# Antibody Fv design against V-type ATP synthase subunit F

The target is V-type ATP synthase subunit F from Saganbacteria.

Target sequence: MSNAAIIGPYQMVLPLKTSGITIFPCNNGVQAEEIFDKIYLSKKFDVVFITEALAADVTEKITGLEDKINIVLIPDHKGSIGLFKERLNGLIKHAIGAIGT

Starting Fv: VH: QVQLVQSGAEVKKPGSSVKVSCKASGGSIYNIAIGWVRQAPGQGLEWVGSVSPKRGTINYARKFQGRVTITADKSSNIAYMELTSLRFEDTAVYYCARQILLIAEGNPNRRILVMDVWGQGTTVTVSS VL: QSALTQPPSASGSPGQSVTISCTGTYNDVGGDNYVSWYQQHAGKVPKLMIFEVSMRSSGVPDRFSGSKSGNTASLTVSGLQAEDEADYYCSSTSSDQTELVFGGGTKLTVL

The predicted pose of the binder on its target:
Amino acid sequence: MSNAAIIGPYQMVLPLKTSGITIFPCNNGVQAEEIFDKIYLSKKFDVVFITEALAADVTEKITGLEDKINIVLIPDHKGSIGLFKERLNGLIKHAIGAIGT
Amino acid sequence: QVQLVQSGAEVKKPGSSVKVSCKASGGSIYNIAIGWVRQAPGQGLEWVGSVSPKRGTINYARKFQGRVTITADKSSNIAYMELTSLRFEDTAVYYCARQILLIAEGNPNRRILVMDVWGQGTTVTVSS
Amino acid sequence: QSALTQPPSASGSPGQSVTISCTGTYNDVGGDNYVSWYQQHAGKVPKLMIFEVSMRSSGVPDRFSGSKSGNTASLTVSGLQAEDEADYYCSSTSSDQTELVFGGGTKLTVL
Repeated sequence: MSNAAIIGPYQMVLPLKTSGITIFPCNNGVQAEEIFDKIYLSKKFDVVFITEALAADVTEKITGLEDKINIVLIPDHKGSIGLFKERLNGLIKHAIGAIGT
Repeated sequence: QVQLVQSGAEVKKPGSSVKVSCKASGGSIYNIAIGWVRQAPGQGLEWVGSVSPKRGTINYARKFQGRVTITADKSSNIAYMELTSLRFEDTAVYYCARQILLIAEGNPNRRILVMDVWGQGTTVTVSS
Repeated sequence: QSALTQPPSASGSPGQSVTISCTGTYNDVGGDNYVSWYQQHAGKVPKLMIFEVSMRSSGVPDRFSGSKSGNTASLTVSGLQAEDEADYYCSSTSSDQTELVFGGGTKLTVL
């Protein structure tokens, strides 16, 4: 039902590949801008999660999309990958439910 | 949203030059890569070249190297394509388009060029 | 001439499916390269339909789909409609990632 994507560092997002969310591994603002251009071009996603550090590099792109795509900032990873995955999946389900459509 | 409006039709003699303009609105041309594509009557699409002011890059198709100059003027928000030493076979519709560089899924070192916003085209006719 | 080879024409009846091929080299299509598809109605500007082999641009109906096998990319138009009659061009990015390359084009006729 929900089309969700996540933009974040490779090690953070790669384990989420099997969770039904589209991952966009991203290490810097140039890559983040290119990823947002792809997202805009397809308009396939209802919600896009992005780490706070990367979001800071692409604020103009985020501002341009806010009325068409729900963009959710998430904290950078610092801990067990397994616990982070569980928290991230919870955030995804909550955000999709809060959007409603 | 970005829109591209091109200059009007041109009729030129062989050996002369033509300069086609492409004015952007809805965004700064500094942040927009502009690609140029031509289409001769009854023929297919042929990429000519591009300019990306933000990246500081200009690229020309090998066929046009030495005859084409592509520029962008941030103050006027206009991109230009100039083609010199015109021949009869340069008769075509010349399009400008926003050229986007996309990162490939699962391959951060691979890029994909696409054109998503097109100008209306400028007909250039080379005739004696 | 073009590094990407398309059939010059294709046809189908309303409601059927038509597949248009785009064949290049390993470096143009088959390897780590990606094909996009453009639609051009007579007298109109081209429109990006599919990028990155199979991703639909916004507003493109899901009856347009793309795929790749070996050195051949394919555009499939299912549930063919009269308005699908147009020229279709595949494109790829050069190996050095500086140039865009178009196929020769395919004229799709709806019978």

All structures and binding effects described here are computed, not measured.

## CDR-H3 and CDR-L2 around target K38 and L41

Round 1 tests H:E105L in CDR-H3, where the glutamate only grazes target K38. (H: and L: mark the binder's heavy and light chains, each numbered sequentially.) For this variant, predicted affinity falls relative to the starting design, which remains the current lead. The leucine version has no reliable pose. A polar residue may suit this spot near a lysine better than a hydrophobic one.

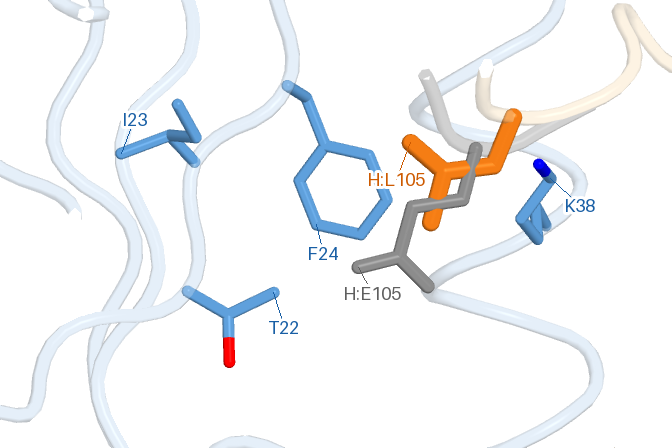
H:E105L with target T22, I23, F24 and K38, showing the old side chain in gray, the new one in orange and target residues in blue. Throughout, dashed lines are the polar contacts of just the one model drawn; a bond that most other predictions lack is treated as absent in the text.

Round 2 makes L:S57V in CDR-L2, where the serine lightly brushes target L41 and S42. Introduce this mutation and modelled binding improves, so the variant becomes the current lead. The valine only just reaches L41, and H:I100 stops packing against target D37. The contacts do little to explain the gain, though a nonpolar neighbor plausibly suits L41.

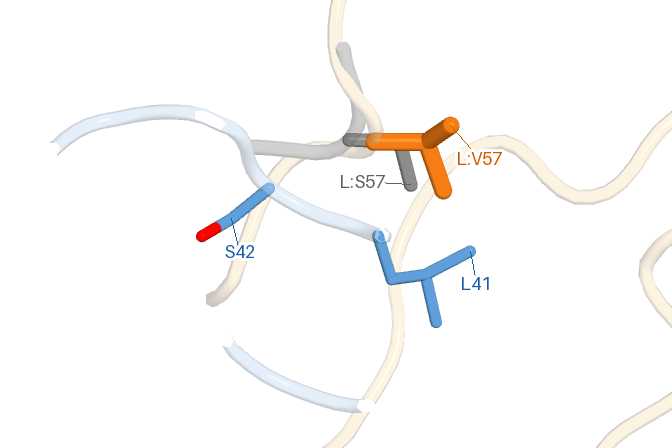
L:S57V with target L41 and S42.

Round 3 combines H:I100Y in CDR-H3 with L:F51K in the framework. In the current lead both original residues rest against target L41, and the phenylalanine also meets S42. The variant is predicted to bind much less tightly and is dropped. It cannot be placed on the target with confidence. Crowding by tyrosine or a charge beside L41 could each be responsible.

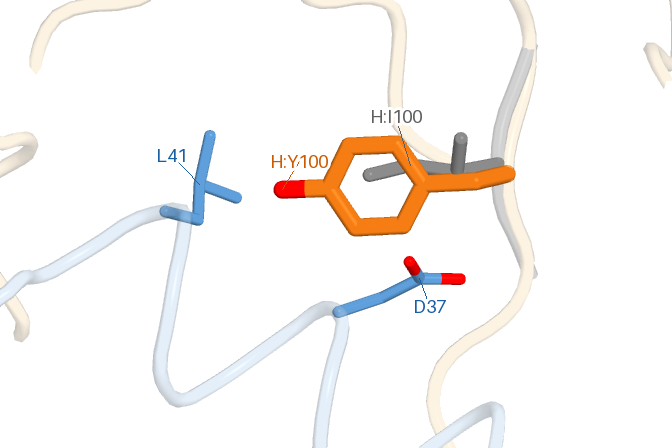
H:I100Y with target D37 and L41, with the variant overlaid on the earlier design's pose.

Round 4 pairs H:R111M in CDR-H3 with L:S58T in CDR-L2. The arginine lies against target E34 and forms a salt bridge with it, while the serine makes a backbone-to-backbone hydrogen bond with target L41 and touches K43. Predicted affinity falls sharply, and the current lead stands. No dependable pose emerges. Methionine cannot supply the salt bridge and a branched threonine might disturb the backbone bond, but their effects cannot be separated.

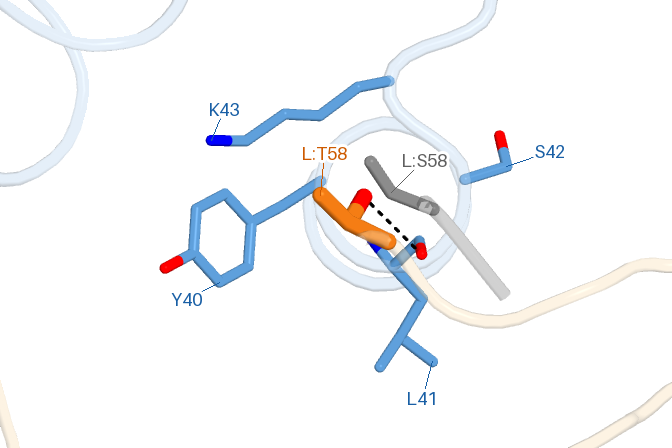
L:S58T with target Y40, L41, S42 and K43.

Round 5 tries L:V57D, replacing the valine that skims target L41. The result is a large decline in computed binding, so valine stays. The aspartate variant lacks a trustworthy pose. With valine favored over serine and far ahead of aspartate, the likely reading is that a carboxylate is costly to shield from water beside a leucine.

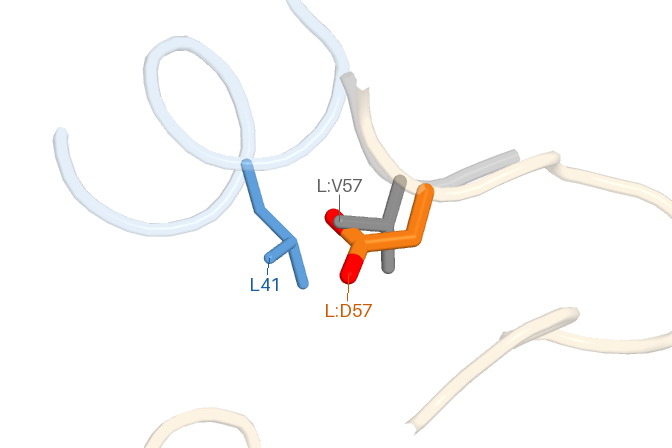
L:V57D with target L41.

## The helix face around target E34

Round 6 brings together H:I103V in CDR-H3 and L:S58D. The isoleucine contacts target Q31 and E34 and hydrogen bonds to K38 through its backbone, while the serine has its backbone bond to L41 and its contact with K43. This variant is expected to bind about as tightly as the current lead, and neither mutation is kept. The valine contacts E34 and I35, both backbone bonds survive, and the aspartate adds a salt bridge to K43. That exposed bridge may be worth little, or the two changes may cancel.

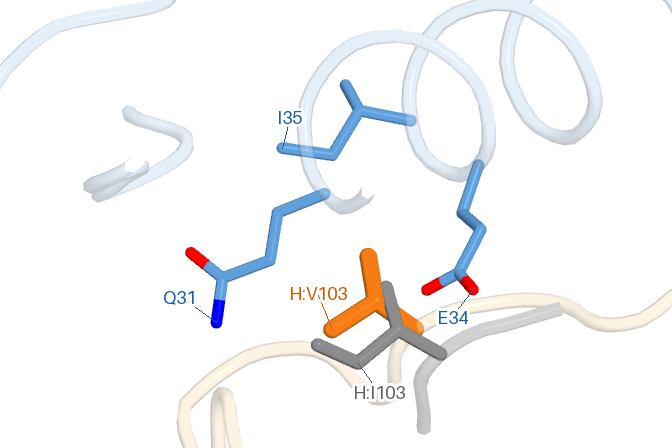
H:I103V with target Q31, E34 and I35.

Round 7 tests H:R111Y alone, at the arginine that stacks against target E34 and pairs with its charge. Predicted affinity falls relative to the current lead, and the arginine is retained. The model finds no convincing pose. Both neutral replacements tried here appear in weaker variants, which suggests that the positive charge matters.

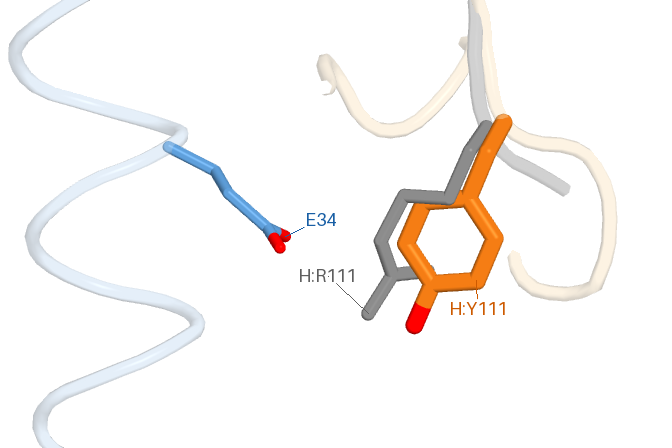
H:R111Y with target E34.

Round 8 combines H:R55Y in CDR-H2 with H:I103Y. The arginine makes another salt bridge to target E34, and the isoleucine sits on Q31 and E34 with its backbone bonded to K38. Introduce both tyrosines and modelled binding declines, leaving the current lead unchanged. H:Y55 lies against target V30, while H:Y103 meets I35 and keeps the K38 bond. Both positions give up their contact with E34, a plausible cause that cannot be pinned on either mutation.

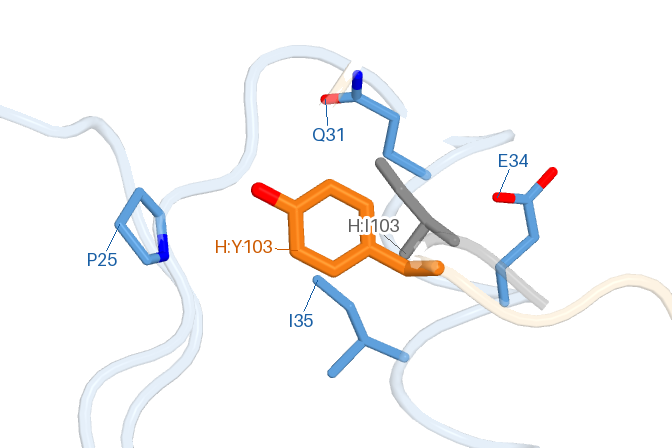
H:I103Y with target P25, Q31, E34 and I35.

Round 9 makes H:I103P, again replacing the isoleucine that touches target Q31 and E34 and bonds to K38. The variant is predicted to bind more tightly and becomes the current lead. Proline nestles against E34, I35 and K38, although H:D116 loses its contact with target L41. The backbone bond to K38 persists, presumably through the carbonyl, since proline has no amide hydrogen. The compact ring probably fits this stretch of helix closely and may also steady the loop.

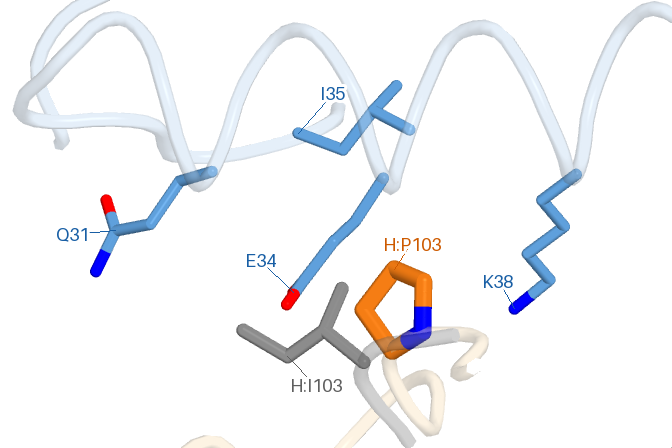
H:I103P with target Q31, E34, I35 and K38.

## CDR-L1 and the CDR-H3 loop

Round 10 tests L:N33K in CDR-L1, where the asparagine has no consistent contact with the target. Predicted affinity stays level, and the mutation is not adopted. The lysine finds no steady partner either, so its charge is probably too distant to help.

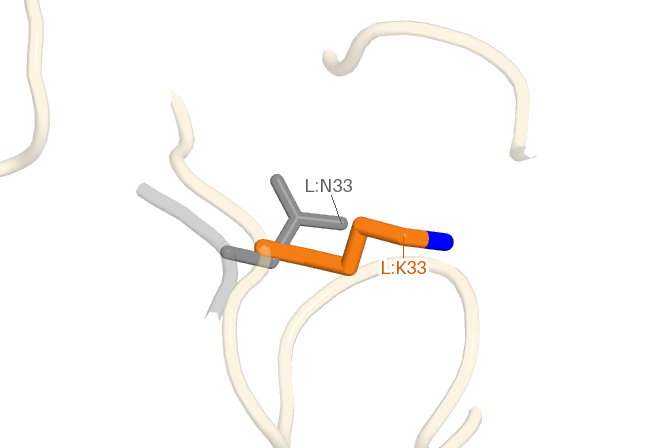
L:N33K, with no target residue near enough to be drawn.

Round 11 tries H:P103F, removing the proline that fits against target E34, I35 and K38. This brings a steep decline in computed binding, and proline stays. Phenylalanine keeps the backbone bond and touches Q31 and E34, but no longer packs against I35 or K38. The aromatic ring seems too large for the proline's niche, and the loop may also become more flexible.

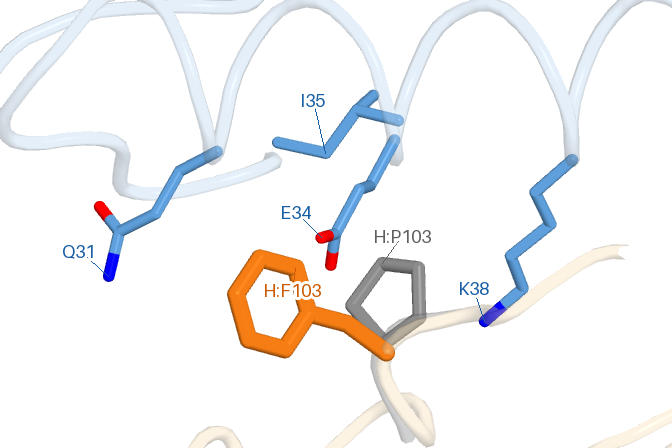
H:P103F with target Q31, E34, I35 and K38.

Round 12 changes two CDR-H3 neighbors with H:I100L and H:L101R. The isoleucine makes only glancing contact with target D37, as does the leucine with E34. The double variant is expected to bind more tightly and takes over as the current lead. H:L100 packs against D37, H:R101 forms a salt bridge with E34, and H:D116 regains its contact with L41. Better packing and another arginine on this acidic face could both contribute, but neither mutation is tested alone.

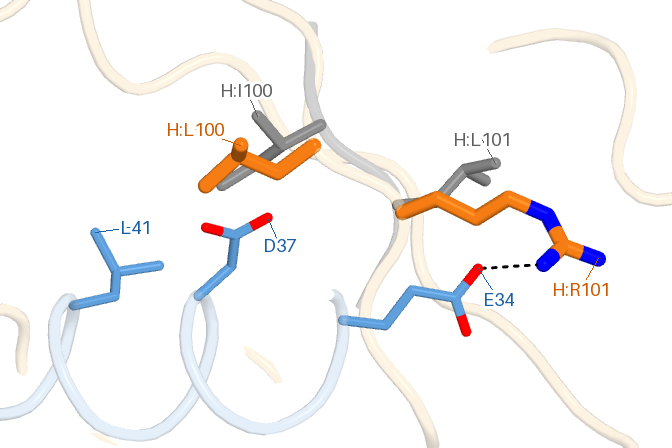
H:I100L and H:L101R with target E34, D37 and L41.

Round 13 makes H:P103V, at the proline seated on target E34, I35 and K38. Predicted affinity falls, so the current lead keeps its proline. Valine preserves the backbone bond to K38 but packs only against E34. Small size is apparently not enough, and proline's shape or rigidity is the likelier advantage.

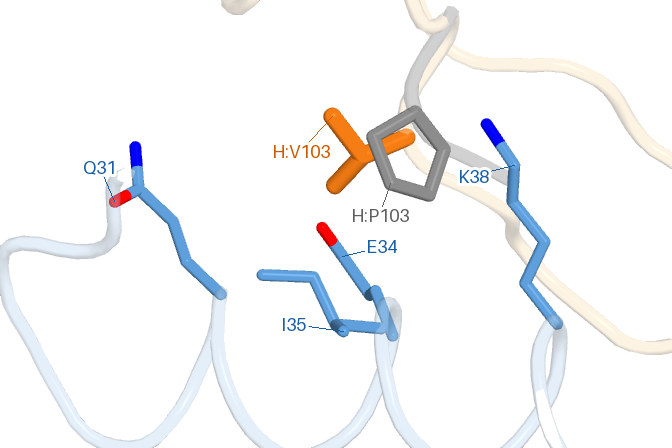
H:P103V with target Q31, E34, I35 and K38.

Round 14 tests H:E105S, at the glutamate on the fringe of target K38. Introduce the serine and modelled binding hardly shifts, so the mutation is not carried forward. Serine hydrogen bonds to K38, perhaps just making up for the lost charge attraction. Taken with the leucine variant, this suggests that polarity matters more here than charge.

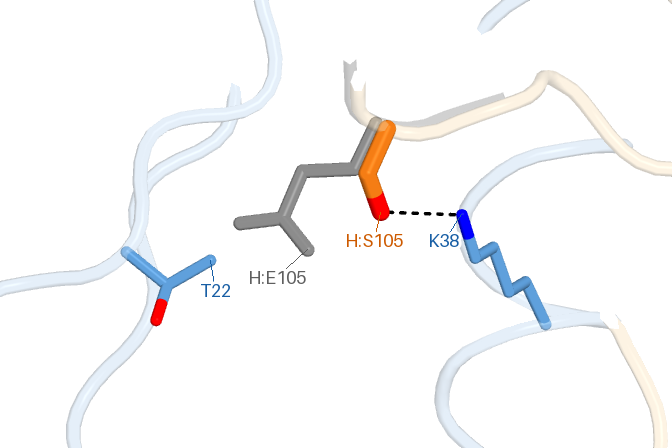
H:E105S with target T22 and K38.

Round 15 repeats L:N33K on the current lead, where the asparagine still has no regular target contact. The variant is predicted to bind about as tightly and is set aside. The lysine again makes no lasting contact. H:D116 no longer touches target L41, a change with no evident effect.

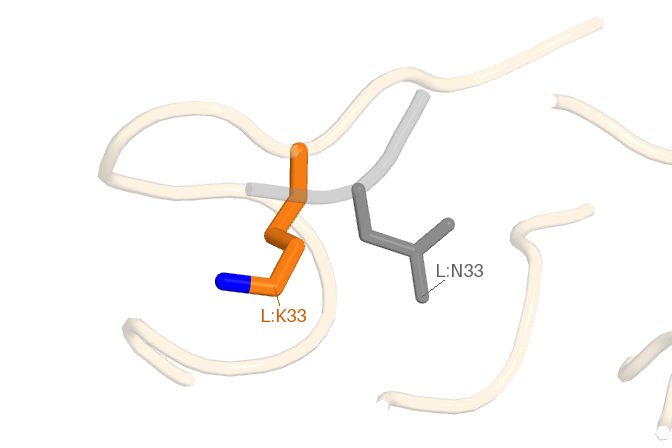
L:N33K, with no target residue within drawing range.

## The complex as a whole

The best design is the lead from round 12, carrying L:S57V, H:I100L, H:L101R and H:I103P. It is predicted to bind far better than the starting Fv, with moderate confidence in the modelled interface.

Final Fv: VH: QVQLVQSGAEVKKPGSSVKVSCKASGGSIYNIAIGWVRQAPGQGLEWVGSVSPKRGTINYARKFQGRVTITADKSSNIAYMELTSLRFEDTAVYYCARQLRLPAEGNPNRRILVMDVWGQGTTVTVSS VL: QSALTQPPSASGSPGQSVTISCTGTYNDVGGDNYVSWYQQHAGKVPKLMIFEVSMRVSGVPDRFSGSKSGNTASLTVSGLQAEDEADYYCSSTSSDQTELVFGGGTKLTVL

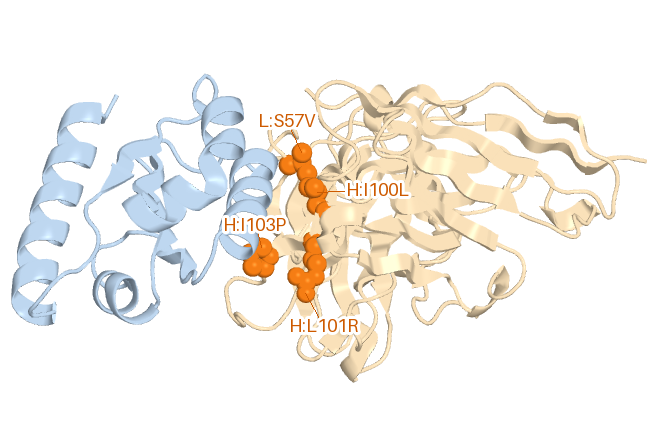
The whole final complex, with the target in pale blue, the binder in pale orange and side chains that differ from the start as orange spheres.

## What the target wants from a binder

The predictions favor positive charge facing the acidic end of the site. H:R55, H:R101 and H:R111 all pair with target E34, and H:K54 pairs with E33. The case is clearest for H:R111, the only one of these positions changed on its own.

Along the middle of the helix, they favor close nonpolar packing. H:L100 covers target D37, H:L102 covers D37 and K38, and H:P103 fits against E34, I35 and K38 while its backbone bonds to K38. Proline is preferred there to isoleucine, valine and phenylalanine. Beside K38, L:E52 supplies a salt bridge, and H:105 does better as glutamate or serine than as leucine.

Around target L41, the favored design offers the hydrophobic side chains of L:L48, L:F51 and L:V57, together with a backbone hydrogen bond from L:S58. Nearby, L:M55 rests on target K44.

The predictions argue against aspartate at L:57, aromatic bulk at H:103 and trading away arginines that reach E34. Variants that add a polar contact at the rim, or a lysine at L:33, show no predicted gain.